Designing an antibody against flagellar assembly factor FliW

The starting design is an antibody variable fragment that sits across several strands of its target, FliW, and the loops beside them. All structures and binding changes here are computed predictions, and none has been checked by experiment.

Target sequence: MRYGYCIFCDDVRTEIGEKLSFIGVYSGVLMLPEFPFSLPKFCVHVNLITLATEPYRSIVLRCVAPGDRQPLLEERLDPDQLNEQKDLTDSAETSDIPINVVVGASLVFSPLILRRPGLLTVSAIIDDKPAEIASLRIAQR

Starting design: VH: EVQLVESGGGLVQPGGSLRLSCAASGFTFSDYIMNWVRQAPGKGLEWVSWIDYDGDDTYYADSVKGRFTISRDNAKNSLSLQMNSLRDEDTAVYYCARMRSNPSFLGLDVWGQGTTVTVSS VL: DIQMTQSPSSVSASVGDRVTITCRASQGISFDLAWYQQKPGKAPKFLIYAVSSLVSGVPSRFSGSGSGTDFTLTISSLQPEDFATYYCLQDRDDVLTFGGGTKVEIK

Predicted starting complex, target first:
Amino acid sequence: MRYGYCIFCDDVRTEIGEKLSFIGVYSGVLMLPEFPFSLPKFCVHVNLITLATEPYRSIVLRCVAPGDRQPLLEERLDPDQLNEQKDLTDSAETSDIPINVVVGASLVFSPLILRRPGLLTVSAIIDDKPAEIASLRIAQR
Amino acid sequence: EVQLVESGGGLVQPGGSLRLSCAASGFTFSDYIMNWVRQAPGKGLEWVSWIDYDGDDTYYADSVKGRFTISRDNAKNSLSLQMNSLRDEDTAVYYCARMRSNPSFLGLDVWGQGTTVTVSS
Amino acid sequence: DIQMTQSPSSVSASVGDRVTITCRASQGISFDLAWYQQKPGKAPKFLIYAVSSLVSGVPSRFSGSGSGTDFTLTISSLQPEDFATYYCLQDRDDVLTFGGGTKVEIK
């Protein structure tokens, strides 16, 4: 079963031991006093999950701010990130136990300019099929 | 239950003016980008204009730029198209169409039944 | 402006046939392409968004594919209610553009 989720936050840091810290996580809404508004930094960490027997072949991520037609970002994930699936896929084909693969990407905006309230959305094209991943509501106080 | 109903079509002479209206119901009108699309008799669809949520941004096809003005009244759930300096090639069925609210995956998801504009001398 | 070239302009087909309609953009539009069905005297009906996502209630015999500049709508087994004109629409740009249409006619 394939699914994805995002962590919307102020900062993402890499820690010792190849793990991540997420600072200033938004849990549903980002409240701002006025628009347009400039955030000094804003991060979206995207996780996409699949069975190792069904590896991702291609992923294009898209992030769109509310009220904008042109995406903040639209990028194909690096083949090296996808290549990490190969070892797990090979192992899963000889195993009776289901194995999951996680493909992660951190999107960093410094600054992020938000021109109006609405939904900031993250979507993807996965193996040439669109998927809605997550959104964050942007609202005025 | 989501509905768009166009009105204001009719017969007009070249050089004349006409104002189309679109009444919206069954959804929060101010949450949606709105469009006009037209179709000349026996021809394909042609996008005409869209207007953003609060009316601050408007866009037009080159064929109508400078002659047509799109506007909205969110208090009345109403979209309008003011058409000036009408030409024979403006003869068409005019559709009001709603754009999907998801900014990542767009598309004109709800259409009215159209109103007919005939420009003839 | 982004031009959308749709082909063929018409196709004659029988019930049960597989029908393929193509749309080509004059520049890359990524996955910002939708498909519409229109029957005579009716408003267009939204079929597919984002290249391949079926609108709720659209039969699974409809499918979309492609990326970048070249896109395809496929009807796997044509039904009597599928005789209509089909249009692609790009929504990448601030100015939206329809393809010229493809009329699917009974043979």
């Amino acid at each position: 079963m394939r699914y994805g989720y995002c962590i919307f936050c102020d900062d993402v840091r890499t820690e010792i031991g190849e793990k991540l810290s997420f600072i200033g996580v938004y849990s549903g809404v980002l409240m701002l006093p006025e628009f347009p508004f400039s955030l000094p930094k804003f991060c979206v960490h995207v996780n996409l999950i699949t069975l190792a027997t069904e590896p991702y072949r291609s992923i294009v991520l898209r992030c769109v701010a509310p009220g904008d037609r042109q995406p903040l970002l639209e990028e194909r994930l690096d083949p090296d990130q996808l290549n990490e699936q190969k070892d797990l896929t090979d192992s899963a084909e000889t195993s009776d136990i289901p194995i999951n693969v996680v493909v992660g990407a951190s999107l960093v905006f410094s600054p992020l300019i938000l021109r109006r309230p609405g939904l900031l959305t993250v979507s993807a094209i996965i193996d040439d099929k669109p998927a809605e991943i997550a959104s964050l509501r942007i609202a005025q106080r | 239950e989501v509905q768009l109903v166009e009105s204001g079509g009719g017969l007009v002479q070249p050089g004349g003016s006409l104002r189309l209206s679109c009444a919206a119901s069954g959804f929060t009108f101010s949450d949606y980008i709105m469009n006009w699309v037209r179709q000349a008799p026996g021809k394909g669809l042609e996008w005409v204009s869209w207007i953003d949520y609060d009316g601050d941004d408007t866009y037009y096809a080159d064929s109508v730029k400078g002659r047509f003005t799109i506007s909205r009244d969110n208090a009345k759930n109403s979209l309008s198209l003011q058409m000036n300096s009408l030409r024979d090639e403006d003869t068409a069925v005019y559709y009001c169409a709603r754009m999907r609210s998801n900014p990542s995956f767009l598309g004109l998801d709800v259409w009215g039944q159209g109103t007919t504009v005939t420009v003839s001398s | 402006d982004i031009q959308m070239t749709q082909s063929p302009s018409s196709v004659s087909a029988s019930v049960g046939d597989r029908v393929t309609i193509t749309c080509r953009a004059s520049q890359g539009i990524s996955f910002d392409l939708a498909w519409y069905q229109q029957k005579p005297g009716k408003a267009p009906k939204f079929l597919i968004y984002a290249v391949s996502s079926l609108v709720s209630g659209v039969p699974s015999r409809f499918s979309g594919s492609g990326s970048g500049t070249d896109f395809t709508l496929t009807i796997s087994s044509l039904q009597p209610e599928d005789f209509a004109t089909y249009y692609c629409l790009q929504d990448r740009d601030d100015v939206l553009t329809f393809g010229g249409g493809t009329k699917v006619e009974i043979k």

Numbering runs sequentially along each chain. The third heavy-chain loop covers the target's strands from Val64 to Thr121, Ser123 and Glu132. Light-chain Asp32 and Arg92 form salt bridges with target Arg62 and Glu74, respectively. Both chains meet target Arg69, while heavy-chain Tyr53 rests against target loop residues Gly67 and Arg116. This design is the first running best, against which a mutant is judged.

The first mutant is light-chain Leu96Trp, and the predicted verdict is neutral. Either side chain only grazes target Arg69, so the larger ring adds no real contact, and heavy-chain Leu106 stops packing against that arginine. The swap is dropped.

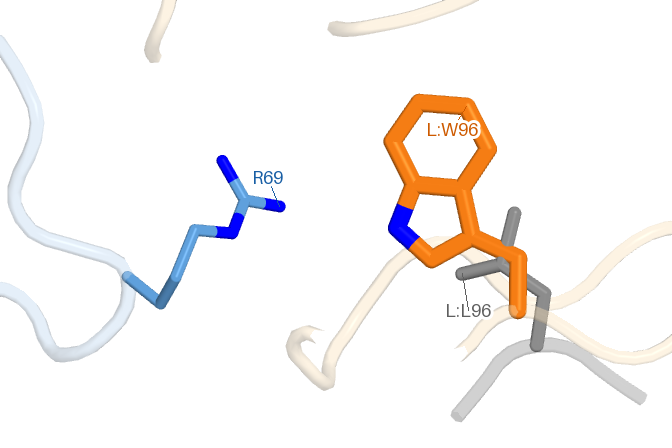
Light-chain Leu96Trp beside target Arg69, with the old side chain gray, the new one orange and target residues blue. These views use one predicted model apiece and draw its polar contacts as dashes; a bond that most other predictions lack is treated as absent in the text.

After light-chain Ser52Val, the antibody is expected to bind as before. Serine skims target Asp128 and Pro130, and valine merely extends that faint contact to Lys129. Serine stays.

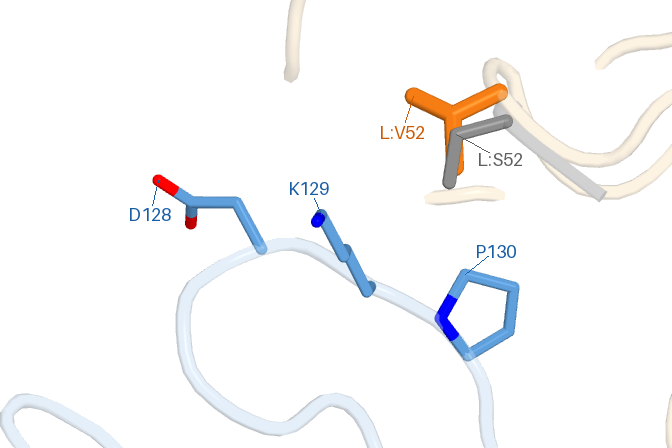
Light-chain Ser52Val near target Asp128, Lys129 and Pro130.

Light-chain Asp32Gln greatly weakens predicted binding and is rejected. Aspartate pairs with target Arg62, and glutamine lacks the charge to form that salt bridge. This probably explains the loss, although the mutant cannot be placed reliably enough to read its contacts.

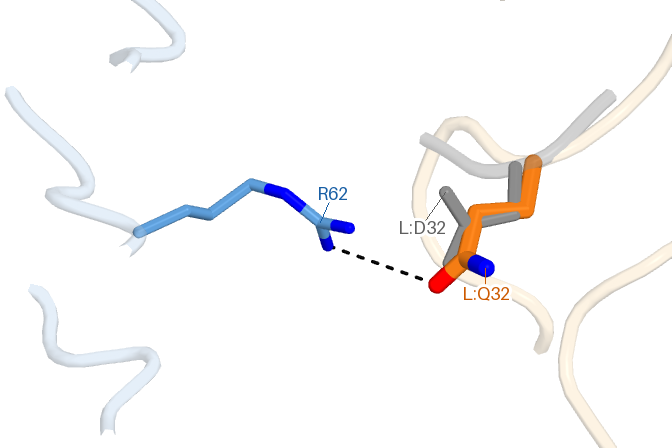
Light-chain Asp32Gln with target Arg62.

Together, heavy-chain Met99Phe and light-chain Asp93Tyr render the antibody a stronger predicted binder, making it the running best. The methionine brushes target Arg69, whereas the phenylalanine finds no consistent contact. Light-chain residue 93 trades a backbone hydrogen bond to target Arg69 for packing against Gln70. This mutant alone cannot assign credit to either swap.

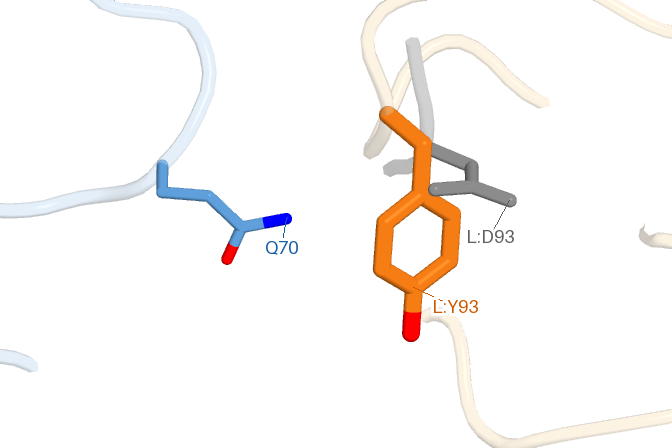
Light-chain Asp93Tyr beside target Gln70.

For heavy-chain Tyr53Pro, the computed verdict is a gain, and the swap is carried forward. In the running best, tyrosine only skims target Gly67 and Arg116, but proline settles against both. Heavy-chain Ile33 also gains packing with target Gly67 and Arg69, and heavy-chain Asp52 gains a salt bridge to target Arg115. A compact, rigid residue may let these loops approach more closely.

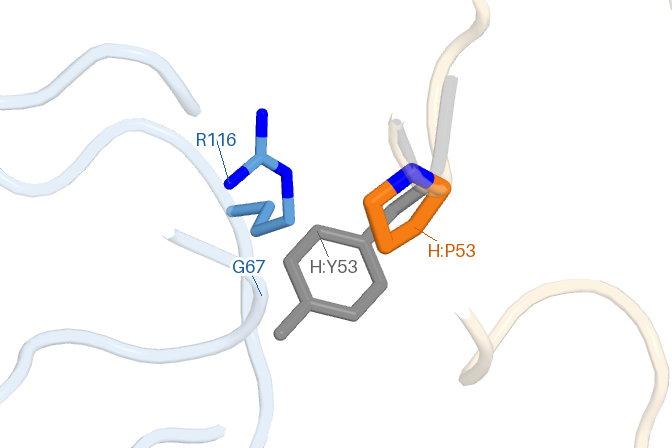
Heavy-chain Tyr53Pro near target Gly67 and Arg116, with the old binder laid onto the new pose.

With light-chain Phe31Tyr, modelled binding stays about the same. Phenylalanine lies against target Arg62 and Ile125. Tyrosine keeps Ile125 but exchanges Arg62 for packing and a hydrogen bond with target Asp128, apparently an even trade. The running best stands.

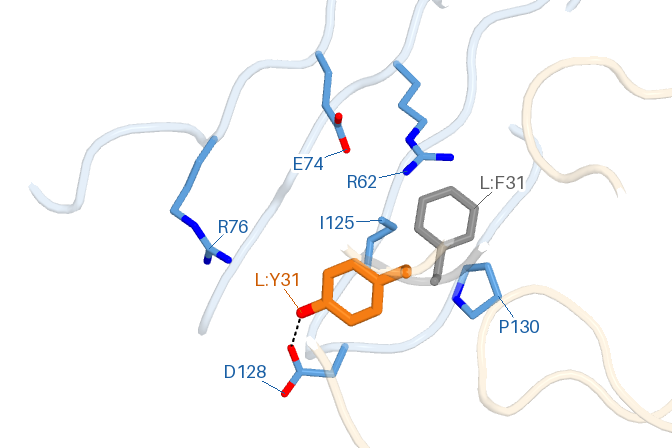
Light-chain Phe31Tyr among target residues including Arg62, Ile125 and Asp128.

Light-chain Tyr93Asp, a reversal, leaves predicted binding unchanged. Both residues now hydrogen-bond to target Arg69 through the backbone, which needs no particular side chain. Tyrosine is kept but looks dispensable, suggesting that heavy-chain Phe99 mattered more in the earlier pair.

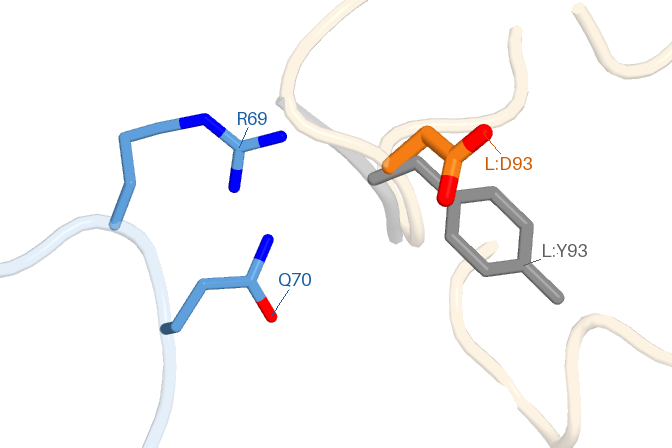
Light-chain Tyr93Asp beside target Arg69 and Gln70.

Heavy-chain Pro53His makes the antibody a weaker predicted binder, so proline remains. Where proline nestles against target Gly67 and Arg116, histidine hardly reaches Gly67. Heavy-chain Ile33 loses target Gly67, and heavy-chain Asp52 loses its bridge to target Arg115. Like tyrosine, this larger, aromatic residue seems to hold the loops apart.

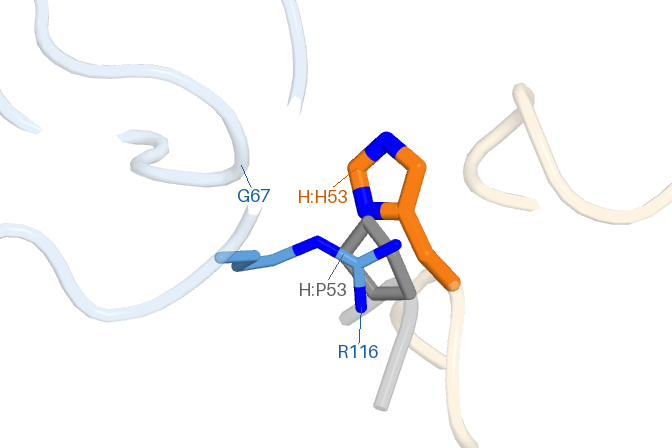
Heavy-chain Pro53His near target Gly67 and Arg116.

Light-chain Phe31Tyr with light-chain Tyr93Gly comes out neutral in the prediction, and neither is adopted. The new tyrosine again trades target Arg62 for Asp128, while heavy-chain Phe105 picks up contact with that arginine. Even glycine preserves the backbone bond to target Arg69.

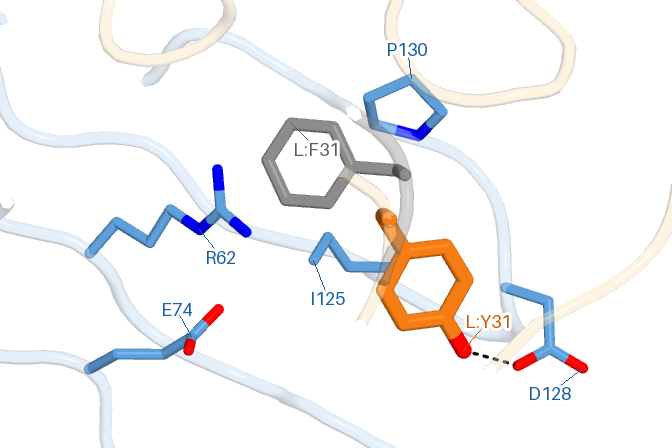
Light-chain Phe31Tyr with nearby target residues, including Arg62, Ile125 and Asp128.

After light-chain Ser30Arg and Arg92His, the antibody is expected to bind much as before. Histidine gives up the salt bridge to target Glu74, removes a positive charge near target Arg62 and makes a backbone hydrogen bond to target Gln70. The new arginine leans on Glu74, which serine only grazed. These effects may cancel, and the pair is set aside.

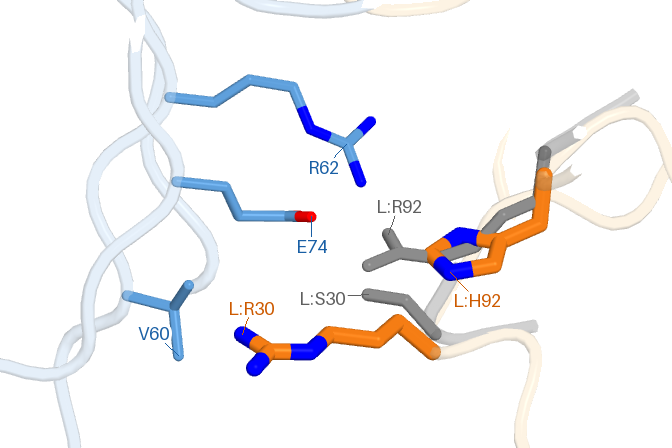
Light-chain Arg92His and Ser30Arg near target Val60, Arg62 and Glu74.

Heavy-chain Asp52Pro weakens modelled binding and is discarded. Aspartate bridges to target Arg115 and Arg116, whereas proline only brushes target Gly67 and Arg116. Heavy-chain Pro53 also loses its packing against Arg116. This basic patch probably needs the negative charge, though a second proline might also distort the loop.

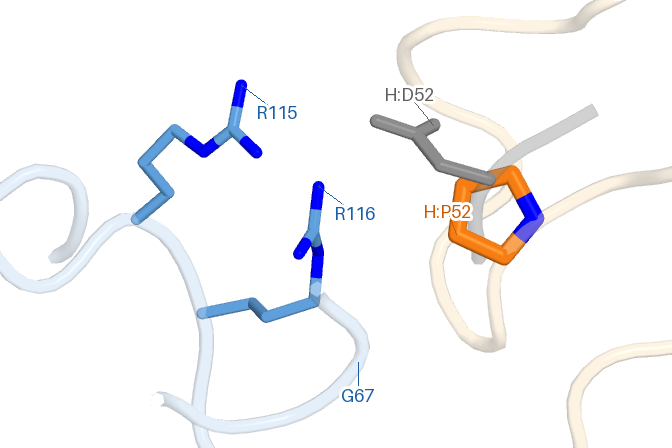
Heavy-chain Asp52Pro near target Gly67, Arg115 and Arg116.

Light-chain Val95Pro renders the antibody a tighter predicted binder and joins the running best. Neither residue contacts the target consistently, but neighboring light-chain Asp94 gains a salt bridge to target Arg69. That arginine loses its packing with heavy-chain Phe99 and Leu106 and its backbone bond with light-chain Tyr93. Proline plausibly acts indirectly, shaping the loop to present the aspartate.

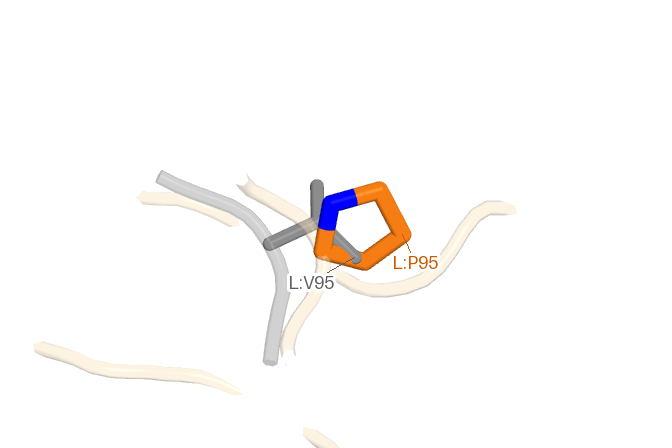
Light-chain Val95Pro, with no target residue close enough to be drawn.

On this new background, light-chain Phe31Tyr receives a predicted verdict of neutral. Both rings rest against target Ile125 and Asp128. Tyrosine adds a hydrogen bond to Asp128, while heavy-chain Phe105 loses contact with target Ser123. The new bond may do little more than replace bonds to water, and phenylalanine stays.

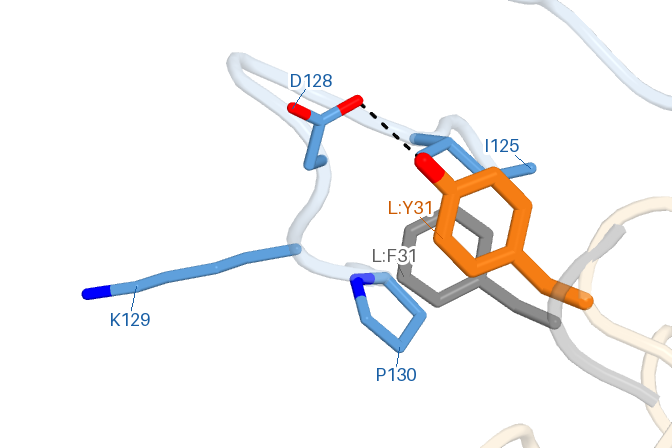
Light-chain Phe31Tyr near target Ile125, Asp128, Lys129 and Pro130.

Following heavy-chain Leu106Arg, computed binding is about the same. Leucine scarcely meets target Arg69. Arginine hydrogen-bonds to the backbone of target Asp68 and Arg69, but repulsion from the latter's positive charge may offset the benefit. Heavy-chain Phe99 regains target Arg69, and light-chain Phe31 loses target Asp128. The swap is not kept.

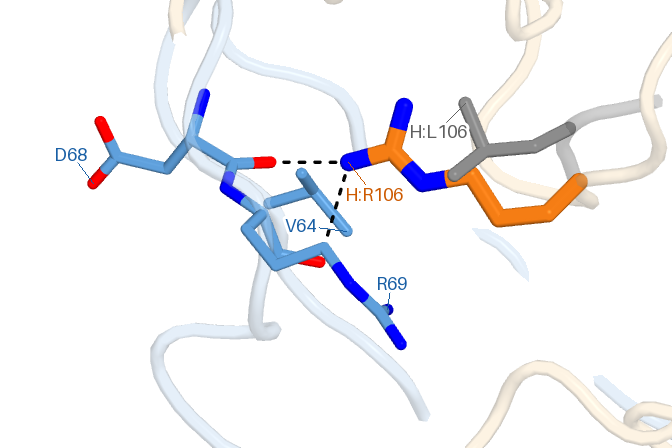
Heavy-chain Leu106Arg near target Val64, Asp68 and Arg69.

Heavy-chain Phe105Val with light-chain Phe31His leaves predicted binding essentially unchanged, and the running best holds. Valine forfeits the ring's packing against target Ser123, Ile125 and Pro130. Histidine keeps contact with target Ile125 and Asp128 and adds a hydrogen bond to Asp128. Heavy-chain Phe99 regains target Arg69, but hydrogen bonds disappear from heavy-chain Ser104 to target Ser123 and from light-chain Ser30 to target Glu74. The contacts do not explain why these losses are tolerated.

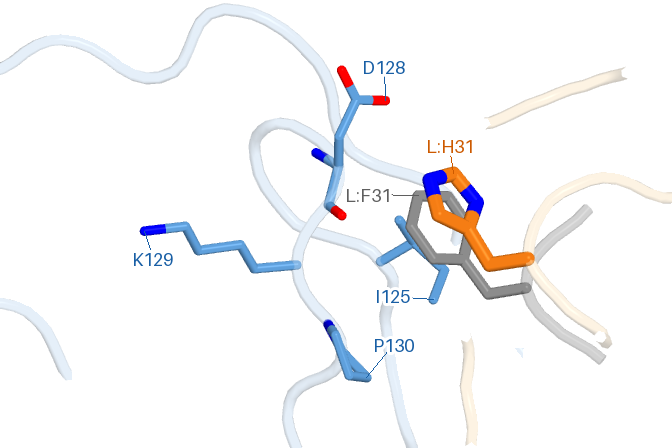
Light-chain Phe31His near target Ile125, Asp128, Lys129 and Pro130.

Heavy-chain Ile33Phe makes the antibody a poorer binder in the model and is rejected. Both residues sit against target Gly67 and Arg69, but heavy-chain Asp52 loses its bridge to target Arg116, and heavy-chain Pro53 loses target Gly67. The bulkier ring probably crowds the neighboring loop.

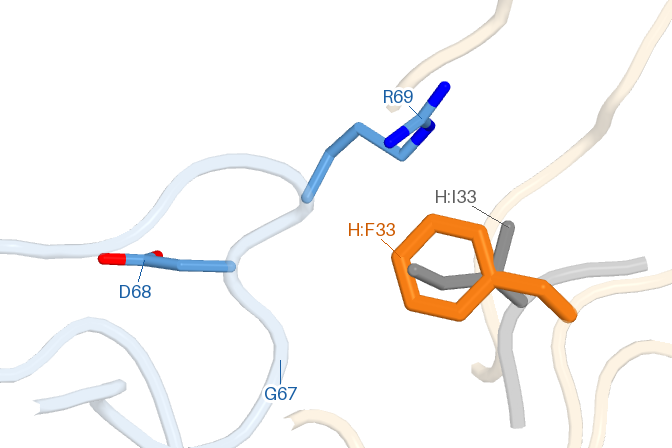
Heavy-chain Ile33Phe near target Gly67, Asp68 and Arg69.

Light-chain Tyr93Asp is tried again, and the computed verdict is neutral. Either residue now only grazes target Arg69, so the side chain seems to matter little. Tyrosine remains.

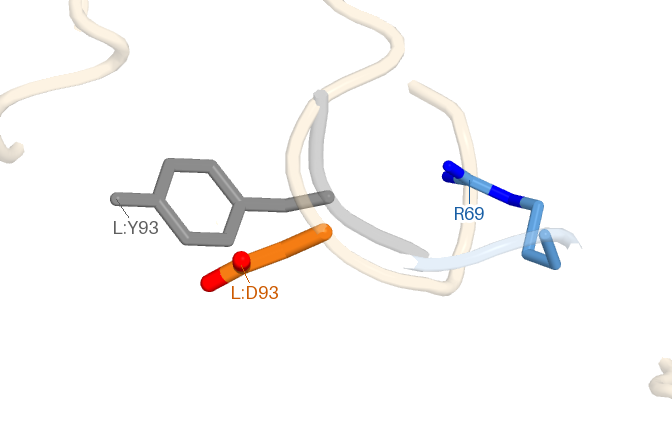
Light-chain Tyr93Asp beside target Arg69.

The overall best design carries heavy-chain Tyr53Pro and Met99Phe with light-chain Asp93Tyr and Val95Pro. It is predicted to bind far better than the start, and its interface is modelled with confidence.

Final design: VH: EVQLVESGGGLVQPGGSLRLSCAASGFTFSDYIMNWVRQAPGKGLEWVSWIDPDGDDTYYADSVKGRFTISRDNAKNSLSLQMNSLRDEDTAVYYCARFRSNPSFLGLDVWGQGTTVTVSS VL: DIQMTQSPSSVSASVGDRVTITCRASQGISFDLAWYQQKPGKAPKFLIYAVSSLVSGVPSRFSGSGSGTDFTLTISSLQPEDFATYYCLQDRYDPLTFGGGTKVEIK

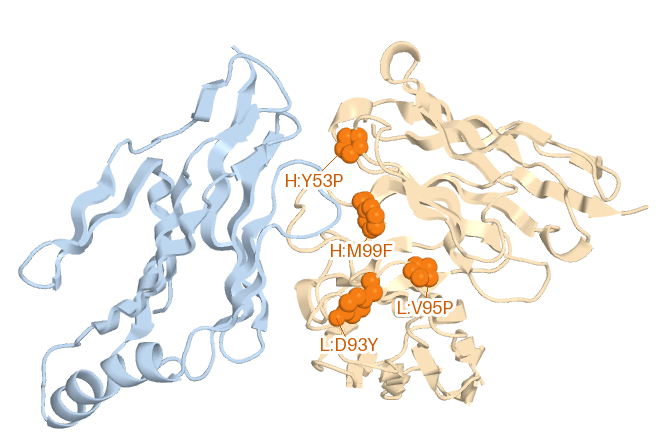
The whole final complex, with the target pale blue, the binder pale orange and side chains that differ from the start as orange spheres.

The predictions favor acidic side chains facing FliW's arginines: light-chain Asp32 at target Arg62, light-chain Asp94 at target Arg69, heavy-chain Asp52 and Asp54 at target Arg116, and heavy-chain Asp57 at target Arg115. They also favor proline at heavy-chain 53, for a close fit at target Gly67, and at light-chain 95, apparently for loop shape. Heavy-chain Phe99 may help, though it was never tested alone.

Heavy-chain residues 102 to 105 cover the strands with hydrogen bonds and packing, although the ring at 105 proved replaceable in one paired swap. Light-chain 31 accepts each aromatic residue tried against target Ile125, and light-chain 93 tolerates very different side chains. The predictions argue against removing the charge at light-chain 32 or heavy-chain 52, and against aromatic bulk at heavy-chain 33 or 53.